User: The target is a NIPSNAP protein from Staphylococcaceae.

Target sequence: MKVELTRFRVKPGKSKRVDDWMEYFRLNMDDIQINLDDENTFVESIFREEFYGEEYIYWYSVKSNKENESDKEPYLDPTHLRFMDECIDKTYRPEDMNAEVNMIKRDISQVMI

Starting binder: MDIKAIRIKVPDPLSNSEKYRLGQRIIDALENDLGFDPDADEWVFMAFFEDNDGNEREAEVIVAQEESR

Predicted starting complex, target first:
Amino acid sequence: MKVELTRFRVKPGKSKRVDDWMEYFRLNMDDIQINLDDENTFVESIFREEFYGEEYIYWYSVKSNKENESDKEPYLDPTHLRFMDECIDKTYRPEDMNAEVNMIKRDISQVMI
Amino acid sequence: MDIKAIRIKVPDPLSNSEKYRLGQRIIDALENDLGFDPDADEWVFMAFFEDNDGNEREAEVIVAQEESR
Repeated sequence: MKVELTRFRVKPGKSKRVDDWMEYFRLNMDDIQINLDDENTFVESIFREEFYGEEYIYWYSVKSNKENESDKEPYLDPTHLRFMDECIDKTYRPEDMNAEVNMIKRDISQVMI
Repeated sequence: MDIKAIRIKVPDPLSNSEKYRLGQRIIDALENDLGFDPDADEWVFMAFFEDNDGNEREAEVIVAQEESR
């Protein structure tokens, strides 16, 4: 099991586009379920923060260490890609954070292989 | 051109940061008009991006486009 947390900076003035981006996820959750399975991902959570006038997005994911055994290829949603391009400030390198401890109930972690 | 799907072939799963950087390379490629046949159902190209270790990696990108039929 691999746990990731990554911080992205939002382009100034794009808070409303980020609202649209998050709504897109909420409206397309069935398609997201398919993509999570295809990418061997158990959880993705997205957090937003504003600090001294700067906005950040935190992308949290829990992924399987298991390799794909088929010819299935990761799918990249073009609409998702467009939102990332419009909303994320590319002059700021995304910050990857180390996962120090993962505390998961045993009956849950046993299916997160 | 209407894009229906983008598929990616990579040897190992990508981190969130690596997905972002690859995504930027895919957008750059699509915006620069690589001269692919607009009537083809799919076209394929290699995108080069920096992994989290600072090494250049490549991904085979397959773009499916909508035909007007």

Model: Every structure and binding effect here is computed, not measured.

User: The first round makes replacements K19R, Y20L and Q24A in the binder's first helix. K19 pairs with target E39, Y20 nestles among target F8, M84, I88 and P94, and Q24 makes little contact. True or false: these strengthen binding.

Model: False; predicted binding gets weaker, so the starting design remains the incumbent. The variant cannot be placed reliably. Leucine may underfill the tyrosine's hydrophobic pocket, but no replacement is isolated.

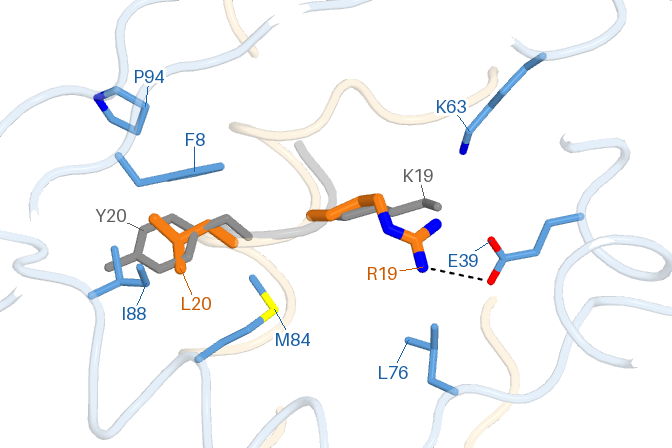
Y20L and K19R near target F8, E39 and M84, with old side chains gray, new ones orange and target residues blue. In every panel, a dashed line is a polar contact in that particular model; the text follows the consensus of the predictions, so the two can differ.

User: Binder loop residue I3 touches target P78, and Y20 fills that pocket. Briefly: I3T plus Y20E, and binding?

Model: They are predicted to impair it. Again the bound arrangement is uncertain, though burying a carboxylate among hydrophobic residues would plausibly be costly.

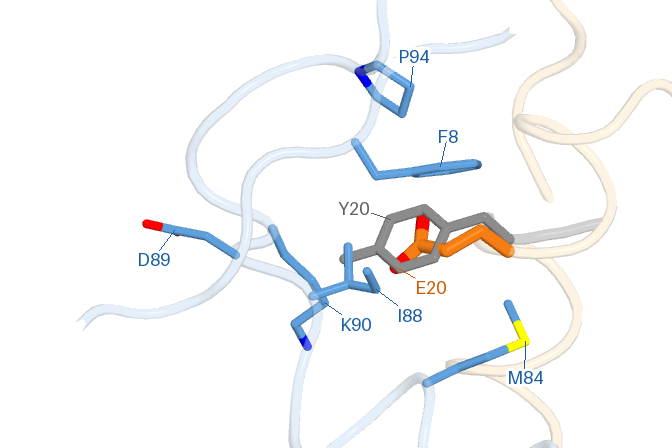
Y20E beside target F8, M84, I88 and P94.

User: Helix residue S17 hydrogen-bonds to target D96, while E56, in the binder's third strand, has no stable partner. How does S17A with E56I compare with the incumbent?

Model: It probably matches it, and neither is kept. A17 bonds to target D96 through its backbone, suggesting the hydroxyl is dispensable.

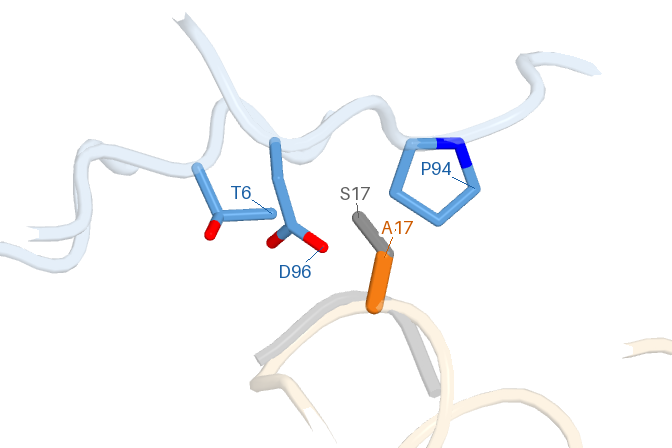
S17A near target T6, P94 and D96.

User: In the binder's first strand, A5 touches target Y75, while I8 touches target L76 and pairs backbones with P74. Weaker or stronger with A5M and I8V?

Model: Neither, by prediction, so the incumbent stays. Both positions keep the same partners.

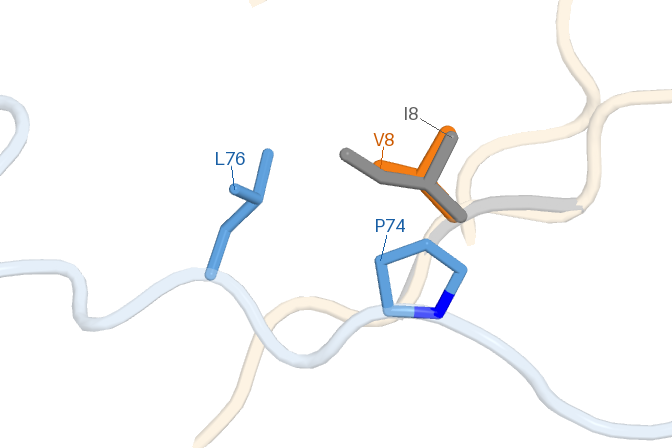
I8V beside target P74 and L76.

User: I8A trims that strand residue further. N16D alters a helix residue that rests on target W59 and hydrogen-bonds to it and E4. True or false: the pair strengthens binding.

Model: True, predicted binding improves, and this becomes the incumbent. D16 gains a salt bridge to target K63 and a hydrogen bond to S61, despite the nearby acids E4 and E44. A8 gives up target L76, but binder V10 now pairs backbones with target K72 and touches P74. Either the new charge pair or the settled loop could be responsible.

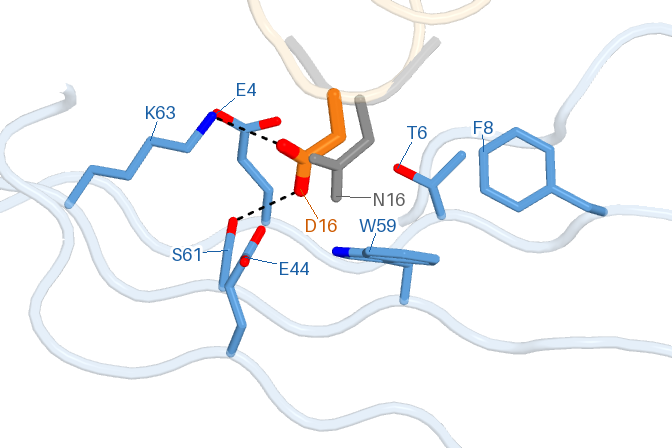
N16D among target E4, W59, S61 and K63.

User: Next come A5S, A8V and K19R. The old residues meet target Y75, the P74 backbone, and E39 plus L76, respectively. Briefly, the effect on binding?

Model: A predicted loss. S5 keeps target Y75 and R19 keeps target E39. V8 reaches target L76, but binder V10 loses its contacts, hinting that bulk at position 8 unseats the following loop.

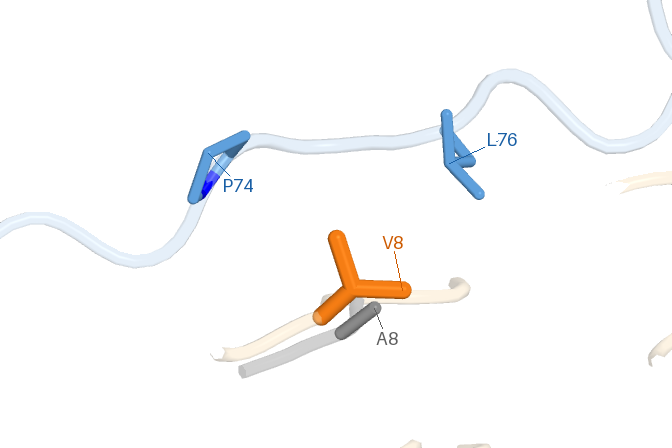
A8V beside target P74 and L76.

User: Binder A5 lies against target Y75, and loop residue P13 against target D71 and K72. Evaluate A5M with P13Y.

Model: It probably underperforms the incumbent. Y13 turns to target K2 and K63, and binder V10 lets go of target K72. M5 keeps its partner and was tolerated earlier, making the proline replacement the likelier cause.

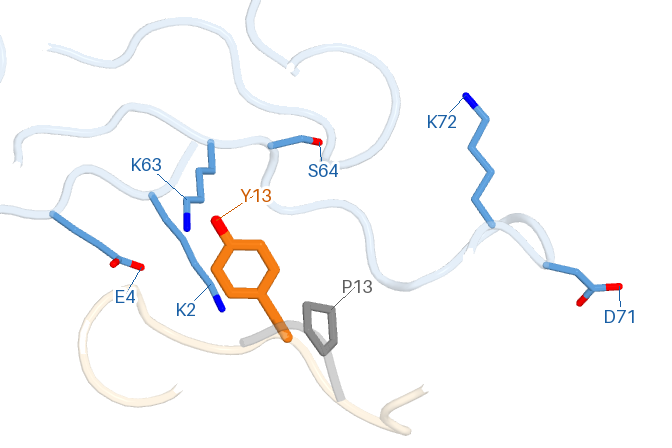
P13Y near target K2, K63, D71 and K72.

User: In that loop, V10 holds target K72 and P74, while P11 only grazes target K72. Weaker or stronger with V10D and P11W?

Model: Weaker, in the model. W11 finds target E39, P74 and L76, but D10 has no lasting contact, and binder A8 and P13 lose theirs. The tryptophan apparently cannot make up for the lost backbone pairing.

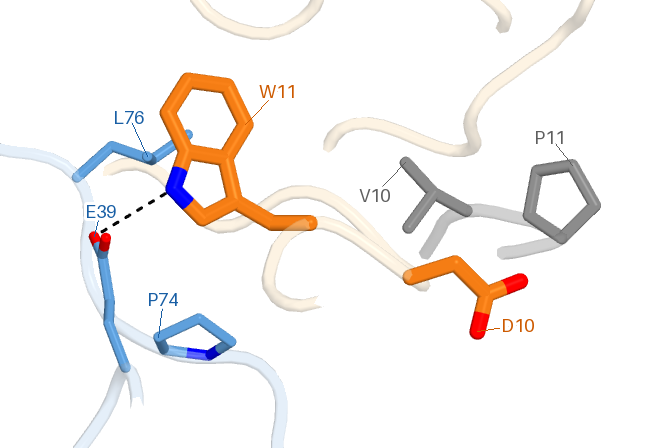
P11W and V10D near target E39, P74 and L76, with the old binder overlaid on the new pose.

User: Strand residue K9 lies along target E73, and helix residue I27 against target L81 and D85. True or false: K9E with I27Y strengthens binding.

Model: False; computed binding weakens. Y27 adds target R82, but E9 sits near the like charge of target E73, and binder A8 loses its backbone bond. Repulsion may loosen the strand.

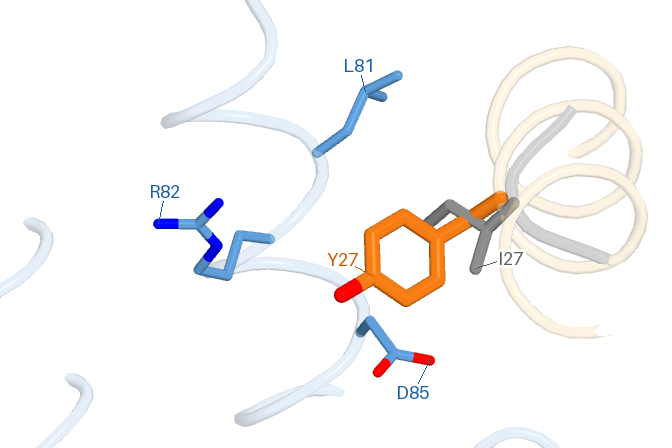
I27Y beside target L81, R82 and D85.

User: On the binder's strand, I6 contacts target L76 and P78, and R7 target Y75; I27 still meets target L81 and D85. Briefly: I6V, R7K and I27L, and binding?

Model: Essentially no predicted effect, and none is kept. V6 loses target P78 and K7 makes little contact, but V6's backbone bond to target L76 and the packing at position 27 persist, which may suffice.

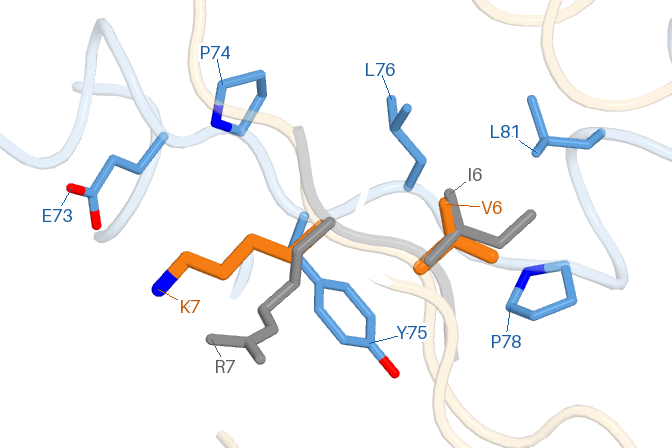
I6V and R7K along target Y75, L76 and P78.

User: Evaluate V10W with D16K. V10 anchors the loop on target K72 and P74, and D16 bonds to target E4, S61 and K63.

Model: It probably falls short of the incumbent. W10 touches target P74 and L76 but loses the backbone bond. K16 pairs with target E44 yet sits near positive K63. Either change could hurt.

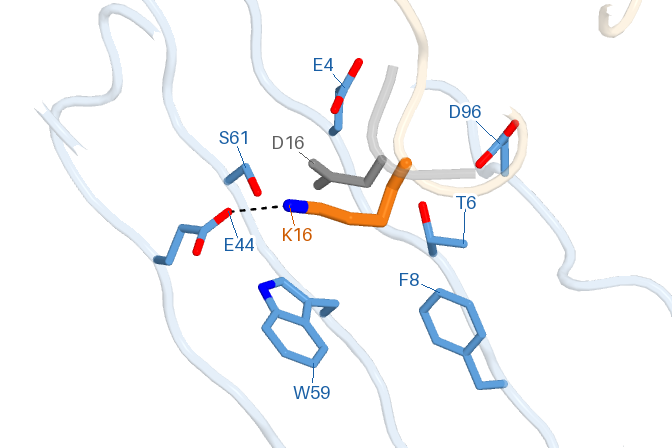
D16K among target T6, F8, E44 and W59.

User: A8 holds target P74 by backbone alone, and D16 pairs with target K63. Weaker or stronger with A8V and D16N?

Model: Weaker, as predicted against the incumbent. N16 hydrogen-bonds to target E4 and S61 but lacks the salt bridge. V8 touches target L76, and binder V10 again detaches, so both replacements are suspects.

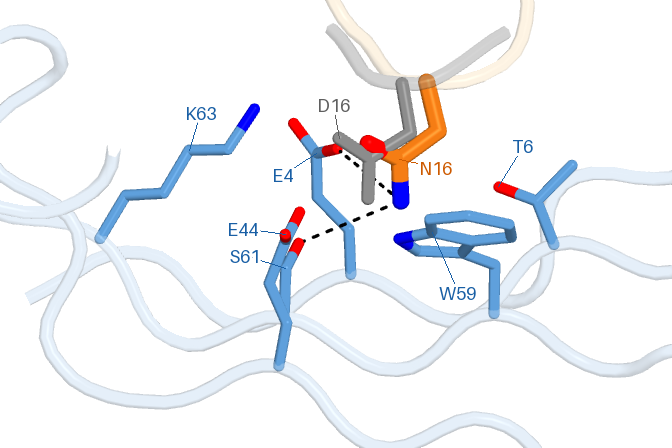
D16N near target E4, S61 and K63.

User: Binder R7 rests on target Y75. In the binder's loops, S15 brushes target E4 and N52 hydrogen-bonds to target D96. True or false: R7F, S15R and N52K strengthen binding.

Model: False; predicted binding gets far weaker. F7 keeps target Y75 and R15 meets target E4 and D96, but K52 loses the hydrogen bond, and binder V10 and P13 shed contacts. These losses may add up, though they do not clearly explain so large a drop.

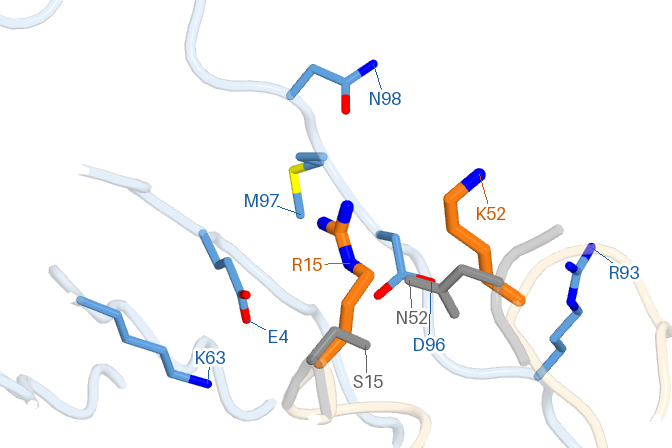
S15R and N52K near target E4, R93 and D96.

User: A8L and D16E enlarge the binder residues facing target P74 and K63, respectively. Briefly, what happens to binding?

Model: It is expected to suffer. L8 trades its backbone bond for contact with target L76, and binder V10 detaches. E16 lies against target T6 and W59, near acidic E44, missing S61 and K63. Side-chain length seems to matter alongside charge.

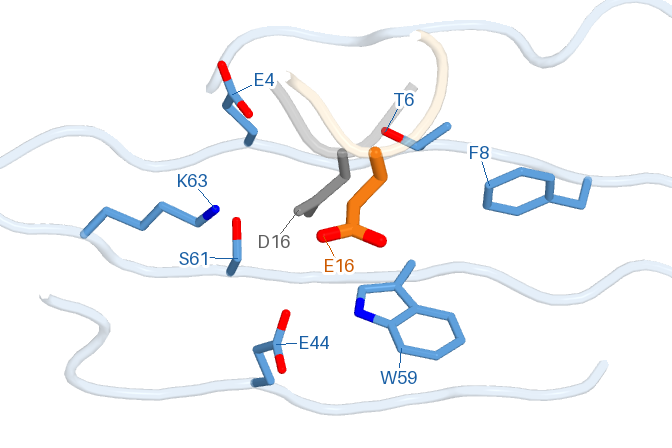
D16E among target T6, E44, W59 and K63.

User: Binder K19 pairs with target E39 and touches L76, while E42, in the binder's second strand, has no regular contact. Evaluate K19R with E42R.

Model: It probably outperforms the incumbent, and takes its place. R19 keeps both partners and adds a hydrogen bond to the target's Y75 backbone, which suits arginine's multiple donors. R42 remains unengaged, though its charge could contribute. K19R's earlier setbacks may reflect the replacements accompanying it.

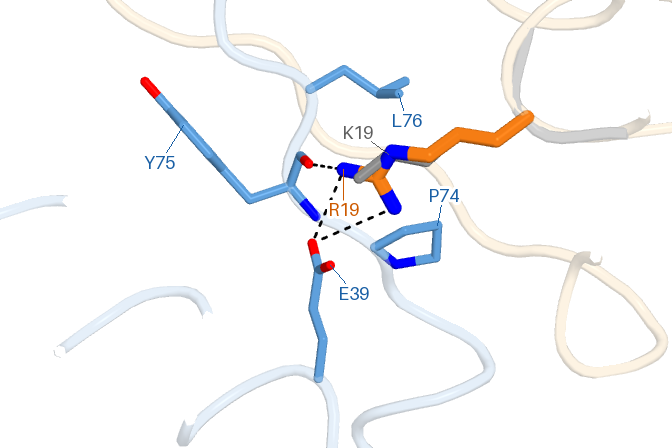
K19R beside target E39, Y75 and L76.

User: Helix residue G23 scarcely reaches target L81, and binder N52 now only skims target D96. Weaker or stronger with G23I and N52K?

Model: Weaker, by prediction. I23 presses against target L81, K52 stays marginal, and binder V10 loses target P74. Added bulk might shift the helix, but the contacts leave the cause unclear.

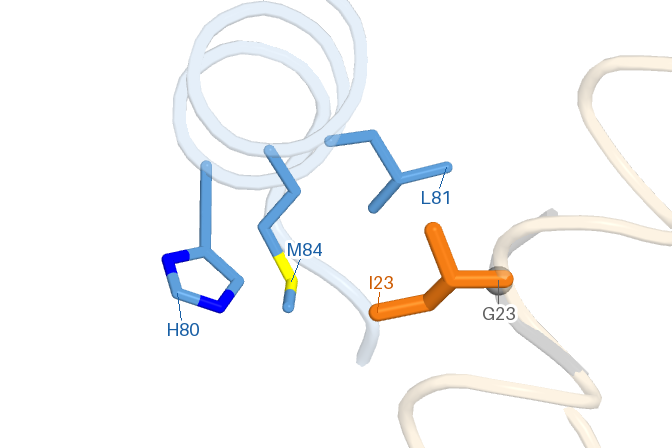
G23I near target H80, L81 and M84.

User: Binder I3 touches target P78. On the binder's helix, Q24 grazes target D85 and K90, and E31 sits near target D85's like charge. True or false: I3V, Q24M and E31D strengthen binding.

Model: True, modelled binding improves, and all three are kept. V3 retains target P78, M24 lies against target M84, D85 and K90, and D31 gains a salt bridge to target R82 while remaining near D85. Methionine's flexible, nonpolar chain and the new charge pair may both help.

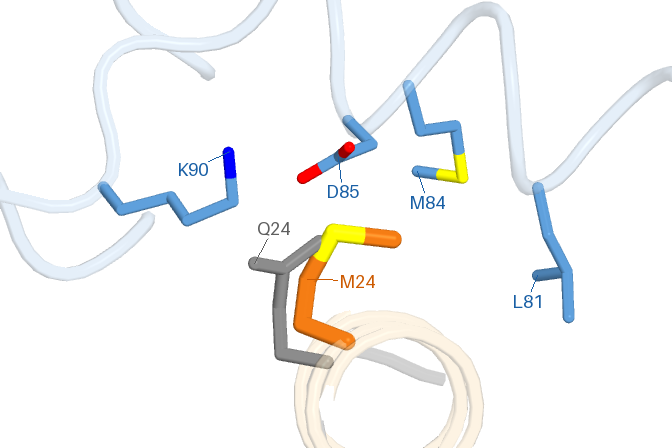
Q24M beside target M84, D85 and K90.

User: Which design is best overall?

Model: This incumbent, carrying I3V, I8A, N16D, K19R, Q24M, E31D and E42R. It is predicted to bind far better than the start, with a confidently modelled interface.

Final binder: MDVKAIRAKVPDPLSDSERYRLGMRIIDALDNDLGFDPDADRWVFMAFFEDNDGNEREAEVIVAQEESR

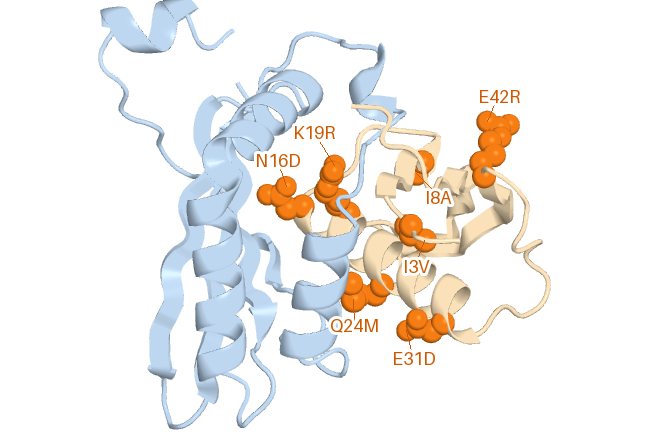
The final complex, with the target pale blue, the binder pale orange and changed side chains as orange spheres.

User: What does this target want from a binder?

Model: The predictions favor a strand and loop whose backbone at positions 6, 8 and 10 pairs with target L76, P74 and K72. Small alanine at 8, valine at 10 and proline at 13 appear to support that fit.

On the helix, they favor a short acid at 16 for target S61 and K63, arginine at 19 for target E39 and Y75, and tyrosine at 20 for the hydrophobic pocket. Nonpolar chains at 24 and 27 cover the target helix around L81 and M84, with aspartate at 31 facing target R82.

They disfavor enlarging positions 8, 10 or 13 once the loop is seated, leucine or glutamate at 20, long charged chains at 16, and an acid facing target E73. Because replacements come in groups, each preference is an inference. Across the rounds, extra side-chain contacts repeatedly fail to offset lost backbone pairing.